The starting design is a nanobody that rests on ferrous iron transport protein A from Clostridia through its CDR3 loop.

Target sequence: MTVSLDSAPIGVRARVKNISDGNIGKKLMEMGIVPGTEIFVEGMAPLGDPIKISVRGYKLALRKNEAKRILAEI

Starting nanobody: QVQLQESGGGLVQAGGSLRLSCAASGRTFSRFRAGWFRQAPGKEREFVATVSSDGSSTVYADFVKGRFTLSRDNAKNMVYLQMNSLKPEDTAVYYCGAILTLSDITDADFYSYWGQGTQVTVSS

This is the structural model for those sequences.
């Protein structure tokens, strides 16, 4: 099942399939979020923004509009 | 992996100034947003200020009202909080935190690394 990361449930593992083109996508890839990357969705603020994830043993926070750029398989 | 250590706290009279420092370990600290938070006894950890990884963008809590200035020196792996016009209500333990993010995140629950804290006490 493929979803944008902002729609992924808390507690799932997701594998990045694609990152949208553009400035946000480029910055996400520079942070190490690239196709094939495994992401664990750790949690999110009450309004769904921001979203906390784990990637390769480190944690980061994404705004909802940043997470929308990440298409992932769950 | 980031290790953080705060310094510069102490006792100061109302109206006085202090400069807090946060020393970070590791060459990757320049990739992290850094923030200062504070916690008074019996209260939740409260956002004070945060600065982007390259130092170009700074966000302050409303109660700061221009009294505090946050800066960083990535060459030295240091973050500084200059606190002026201190008030007794600024009394708290001040914590340096770090988070990997592209955005201005002010929620302490999202910060991944923390120092041990430094006490600031402002007497009336």
């Amino acid at each position: 099942m493929t979803v944008s990361l902002d729609s992924a449930p808390i507690g799932v593992r997701a594998r990045v399939k694609n990152i949208s083109d553009g400035n946000i996508g480029k910055k996400l890839m520079e942070m190490g979020i690239v196709p094939g990357t495994e992401i664990f969705v750790e949690g999110m603020a009450p309004l769904g923004d921001p979203i906390k994830i784990s990637v390769r043993g480190y944690k980061l926070a994404l705004r909802k509009n940043e997470a929308k750029r990440i298409l992932a398989e769950i | 992996q980031v290790q953080l250590q705060e310094s510069g706290g102490g006792l100061v009279q109302a109206g006085g100034s202090l400069r807090l420092s946060c020393a970070a370990s590791g060459r990757t600290f320049s990739r992290f947003r850094a923030g200062w938070f504070r916690q008074a006894p019996g209260k939740e950890r409260e956002f004070v200020a945060t600065v982007s990884s390259d130092g170009s963008s700074t966000v302050y809590a409303d109660f700061v009202k221009g009294r505090f200035t946050l800066s960083r020196d990535n060459a030295k792996n240091m973050v500084y909080l200059q606190m002026n016009s201190l008030k007794p209500e600024d009394t708290a333990v001040y914590y340096c935190g770090a988070i990997l993010t592209l955005s201005d995140i002010t929620d302490a629950d999202f910060y991944s690394y923390w120092g041990q804290g430094t006490q600031v006490t402002v007497s009336s």

Numbering is sequential along each chain, not an antibody scheme. Every replacement falls in CDR3, and residues numbered below 99 belong to the target. The loop lies along the target strand carrying L60 and A61, reaching helical residues K27, L28, M31 and E66 on one side and M44, P50 and K52 on the other. All structures and effects described here come from a structural model and remain unverified by experiment.

What follows from changing D to E at position 104, where the backbone hydrogen-bonds to the target's R63? The replacement is predicted to be neutral, and the starting design remains the current lead. The bond survives, probably because it does not involve the side chain.

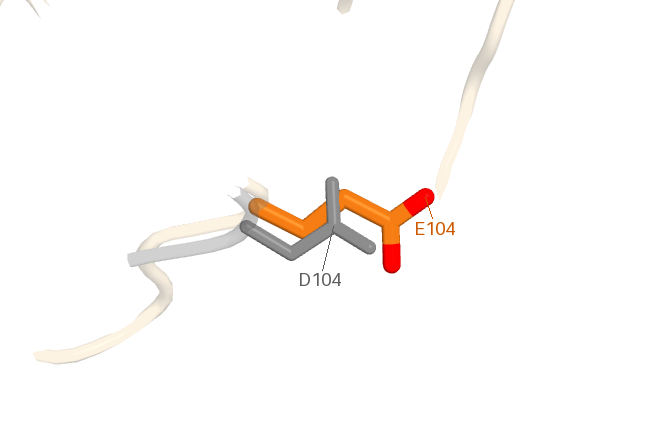
D to E at position 104, with no target residue near enough to draw; close-ups show old side chains in gray, new ones in orange and target residues in blue. These views use one predicted model apiece and draw its polar contacts as dashes; the text counts only contacts that most of the models share.

L100 packs against the target's M31 and L60 and forms a backbone hydrogen bond with A61. How does L to Y at position 100 fare? Predicted binding is essentially unchanged, so L stays. The ring keeps those contacts and adds Y58, suggesting room for a larger residue but little reward.

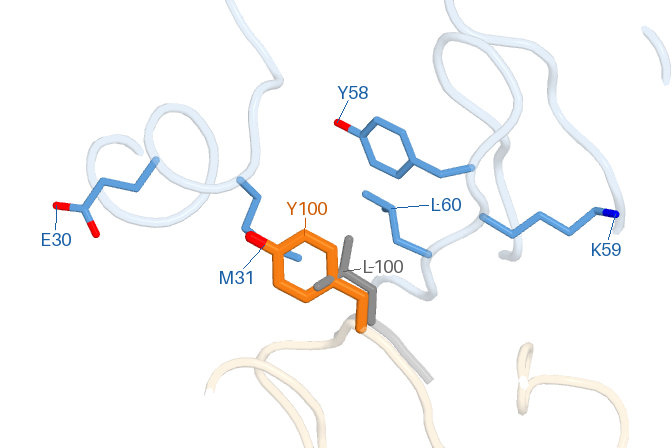
L to Y at position 100, beside target residues M31, Y58 and L60.

What about I to E at position 105, which lies against the target's P50, A61 and R63? Predicted binding is weaker, and I is retained. The model cannot place this design reliably. Despite the positive R63 nearby, the site probably favors a nonpolar side chain over a charge.

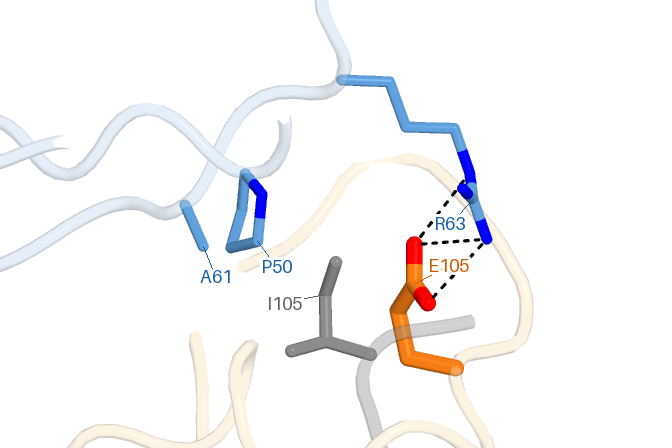
I to E at position 105, with target residues P50, A61 and R63.

D109 meets the target only through a backbone hydrogen bond to K52. What does D to Y at position 109 do? It is predicted to be beneficial, and this design becomes the current lead. Y keeps the bond and also packs against K52, plausibly laying its ring along the lysine's hydrocarbon stem.

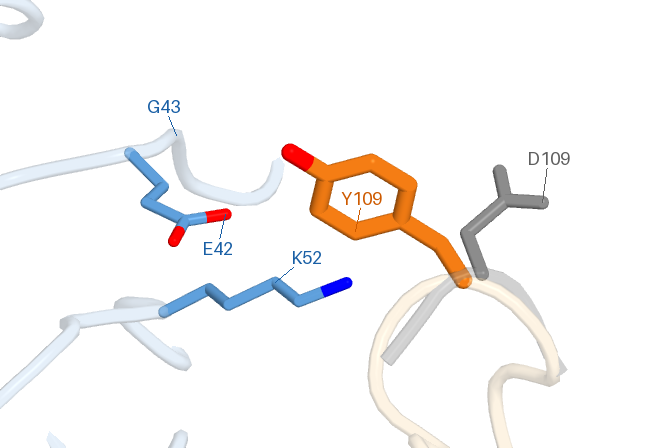
D to Y at position 109, near target residues E42, G43 and K52.

With Y109 both bonding to and packing against K52, what is the effect of Y to L at position 109? Predicted binding is much weaker, and Y stays. L only grazes K52 and the backbone bond disappears, so nonpolar character alone seems insufficient.

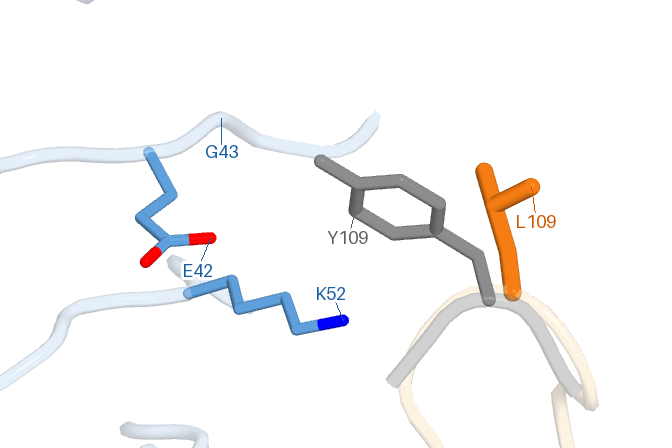
Y to L at position 109, near target residues E42, G43 and K52.

L102 nestles among the target's K27, L28, M31 and E66, while S103 touches R63 and hydrogen-bonds to E66. What happens with L to K at position 102 plus S to H at position 103? The pair is predicted to be strongly deleterious and is dropped. No dependable pose emerges. A charge in a largely nonpolar site or crowding at position 103 could be responsible.

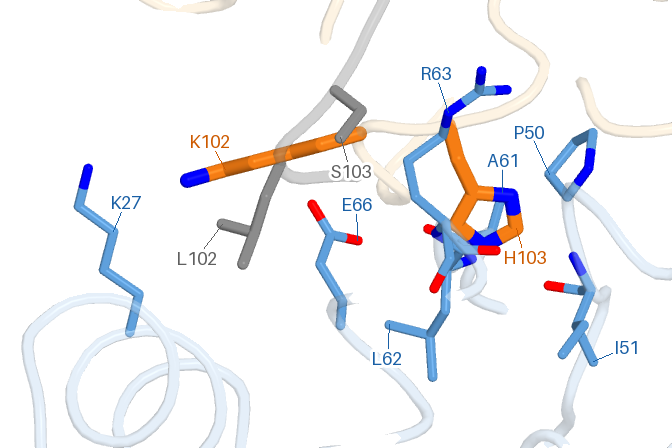
L to K at position 102 and S to H at position 103, overlaid on the earlier design's pose near target residues K27, R63 and E66.

I99 and T101 both touch the target's A61, and T101 hydrogen-bonds to its backbone. How do I to L at position 99 and T to A at position 101 perform together? Predicted binding is improved, and both enter the current lead. A101 still touches A61, but the hydrogen bond is gone, L99 makes only faint contact, and L100 loses M31. The contacts do not explain the gain, and neither replacement can be credited alone.

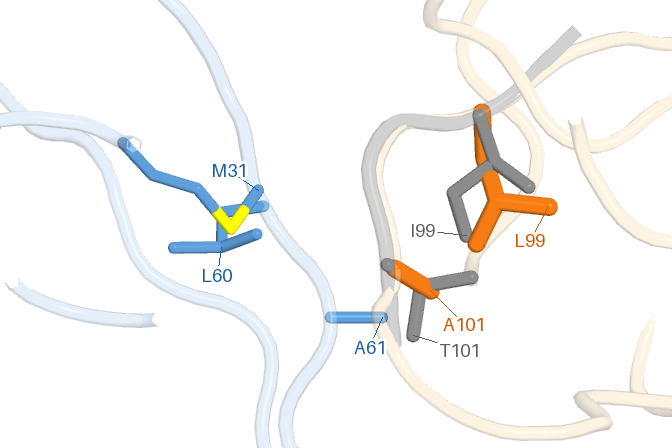
I to L at position 99 and T to A at position 101, with target residues M31, L60 and A61.

F110 sits among the target's M44, A45, P50, I51, K52 and A61. What comes of F to Q at position 110? Predicted binding is sharply reduced, so F is kept. The design has no trustworthy placement, likely because a flexible polar amide cannot fill this mostly nonpolar pocket as a ring does.

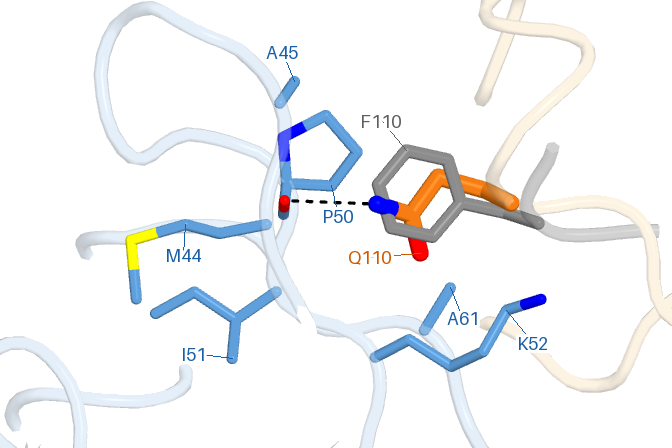
F to Q at position 110, among target residues M44, A45, P50, I51, K52 and A61.

In the current lead, Y109 packs against the target's G43 as well as K52 and retains its backbone bond. How does Y to H at position 109 compare? It is predicted to be harmful and is not adopted. H preserves the bond but loses the packing, perhaps because its ring is smaller and more polar.

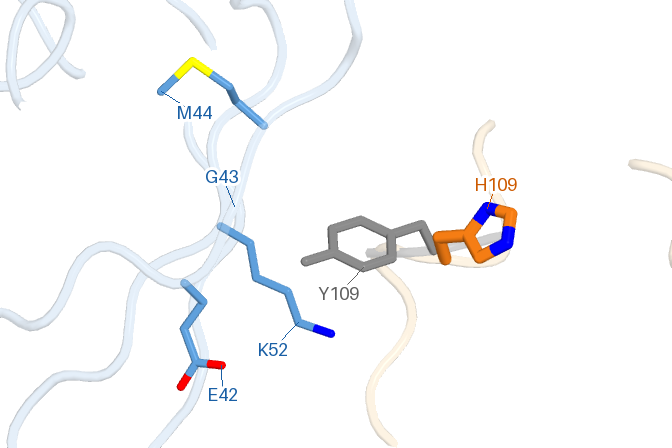
Y to H at position 109, near target residues G43, M44 and K52.

L100 now touches the target's Y58 and L60 while bonding to A61. What results from L to S at position 100? Predicted binding is reduced, and L remains. S keeps L60 and the backbone bond but misses Y58, and Y109 loses G43. The short side chain probably covers too little of this nonpolar surface.

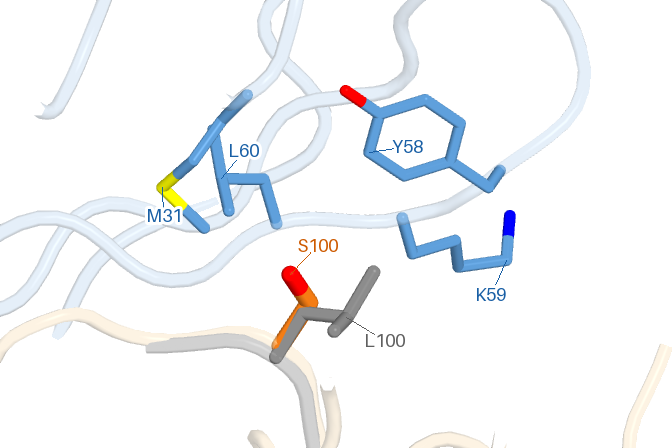
S in place of L at position 100, beside target residues M31, Y58 and L60.

Consider L to V at position 102 with S to N at position 103, where the old residues contact the target's helical patch and R63. What is the result? Predicted binding falls steeply, and neither is carried forward. The model finds no convincing pose. V may be too short, or N may disrupt the bond to E66; this design cannot distinguish them.

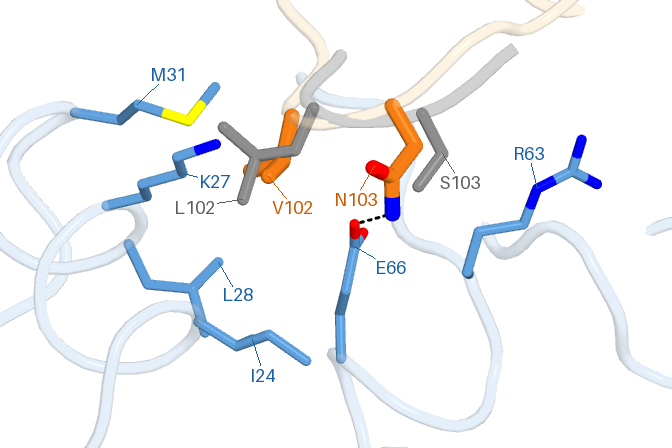
L to V at position 102 and S to N at position 103, near target residues L28, M31, R63 and E66.

What if L to F at position 100, against the target's Y58 and L60, accompanies Y to D at position 109, against G43 and K52? The combination is predicted to be very harmful, leaving the current lead in place. F adds M31, D retains only its backbone bond, and I105 loses A61. The earlier advantage of Y over D makes position 109 a suspect, although F is never tested alone.

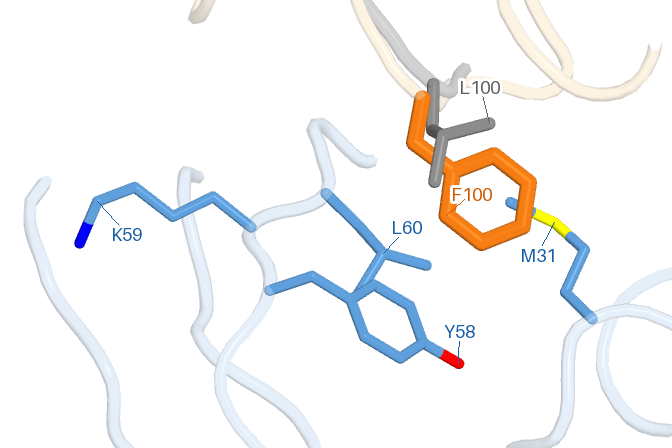
L to F at position 100, beside target residues M31, Y58 and L60.

Now that L99 and A101 are present, how does Y to L at position 109 behave, removing the ring from the target's G43 and K52? Predicted binding is again far weaker, and Y is retained. L scarcely reaches K52, the backbone bond is lost, and I105 slips off A61, hinting that this position helps seat the loop.

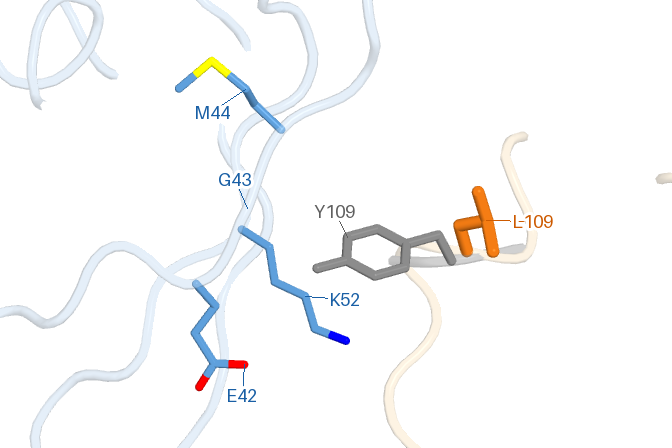
Y to L at position 109, near target residues G43, M44 and K52.

D104 still holds the target's R63 through its backbone. What does D to N at position 104 change? It is predicted to be harmless but no better, so D stays. The bond persists, and with E and N both tolerated, charge here appears unimportant.

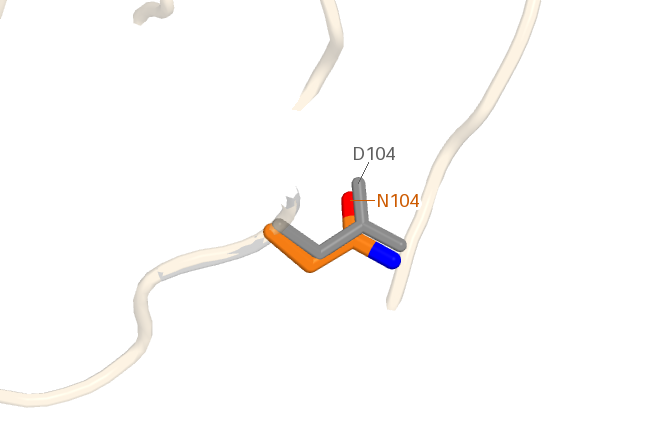
D to N at position 104, with no target residue within drawing range.

How does V serve when the replacement is L to V at position 100, next to the target's Y58 and L60? Predicted binding is weaker, and the current lead stands. Like S, V keeps L60 and the bond to A61 but falls short of Y58, suggesting that reach matters even for a nonpolar residue.

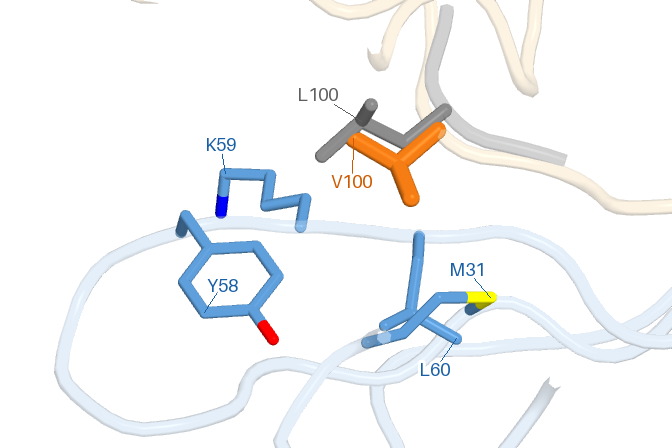
L to V at position 100, beside target residues M31, Y58 and L60.

S112 only brushes the target's K59. What is the effect of S to D at position 112? It is predicted to be helpful, and the current lead takes up D112. It forms a salt bridge with K52 and packs against K59, so a negative charge likely suits the space between these lysines.

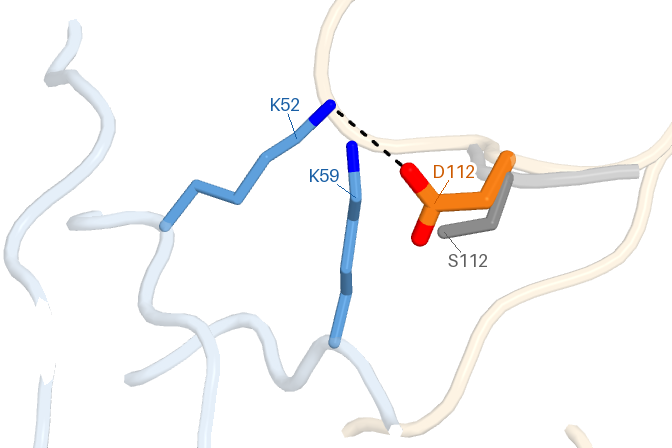
S to D at position 112, with target residues K52 and K59.

L102 currently contacts the target's K27, L28 and E66. What follows from L to D at position 102? The replacement is predicted to be severely deleterious, so L is kept. The pose becomes uncertain. D probably sacrifices nonpolar packing while bringing a like charge close to E66.

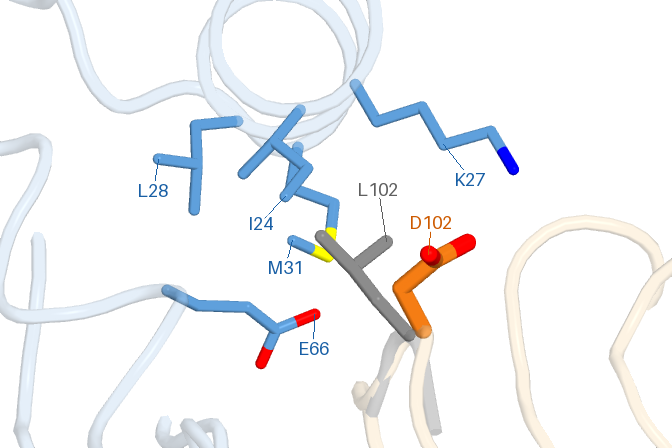
L to D at position 102, among target residues K27, L28, M31 and E66.

Y109 rests on the target's G43 and K52, and D112 pairs with K52 while touching K59. How do Y to I at position 109 and D to Q at position 112 fare together? Predicted binding drops greatly, and both are discarded. I makes marginal contact with K52 and loses the backbone bond. Q touches K59 and hydrogen-bonds to its backbone, but forms no salt bridge. Either loss could contribute.

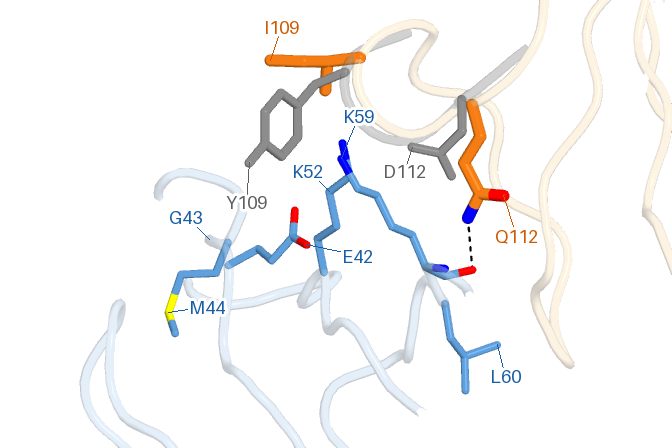
Y to I at position 109 and D to Q at position 112, near target residues G43, K52 and K59.

The best design overall carries L99, A101, Y109 and D112. Its predicted binding is much stronger than that of the starting design, with moderate confidence in the modelled interface.

Final nanobody: QVQLQESGGGLVQAGGSLRLSCAASGRTFSRFRAGWFRQAPGKEREFVATVSSDGSSTVYADFVKGRFTLSRDNAKNMVYLQMNSLKPEDTAVYYCGALLALSDITDAYFYDYWGQGTQVTVSS

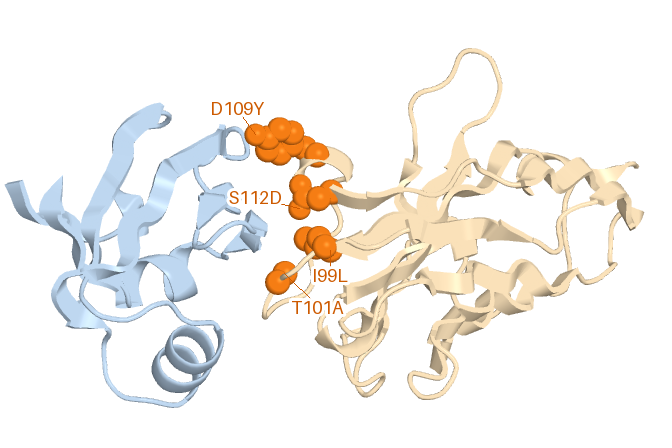
The whole final complex, with the target in pale blue, the binder in pale orange and side chains that differ from the start as orange spheres.

For this target, the predictions favor a CDR3 anchored by nonpolar side chains: L102 against the helical patch, I105 over P50 and A61, and F110 in the pocket by M44 and I51. Position 100 needs enough reach for the surface around Y58 and L60, as L or Y provides, while its backbone bonds to A61. The target's K52 is best met by Y109 together with an acidic D112. S103 bonds to E66 but is never varied alone, L99 and A101 help as a pair, and position 104 accepts D, E or N. The predictions argue against acidic residues at 102 or 105, Q at 110, short side chains at 100, and giving up the tyrosine at 109.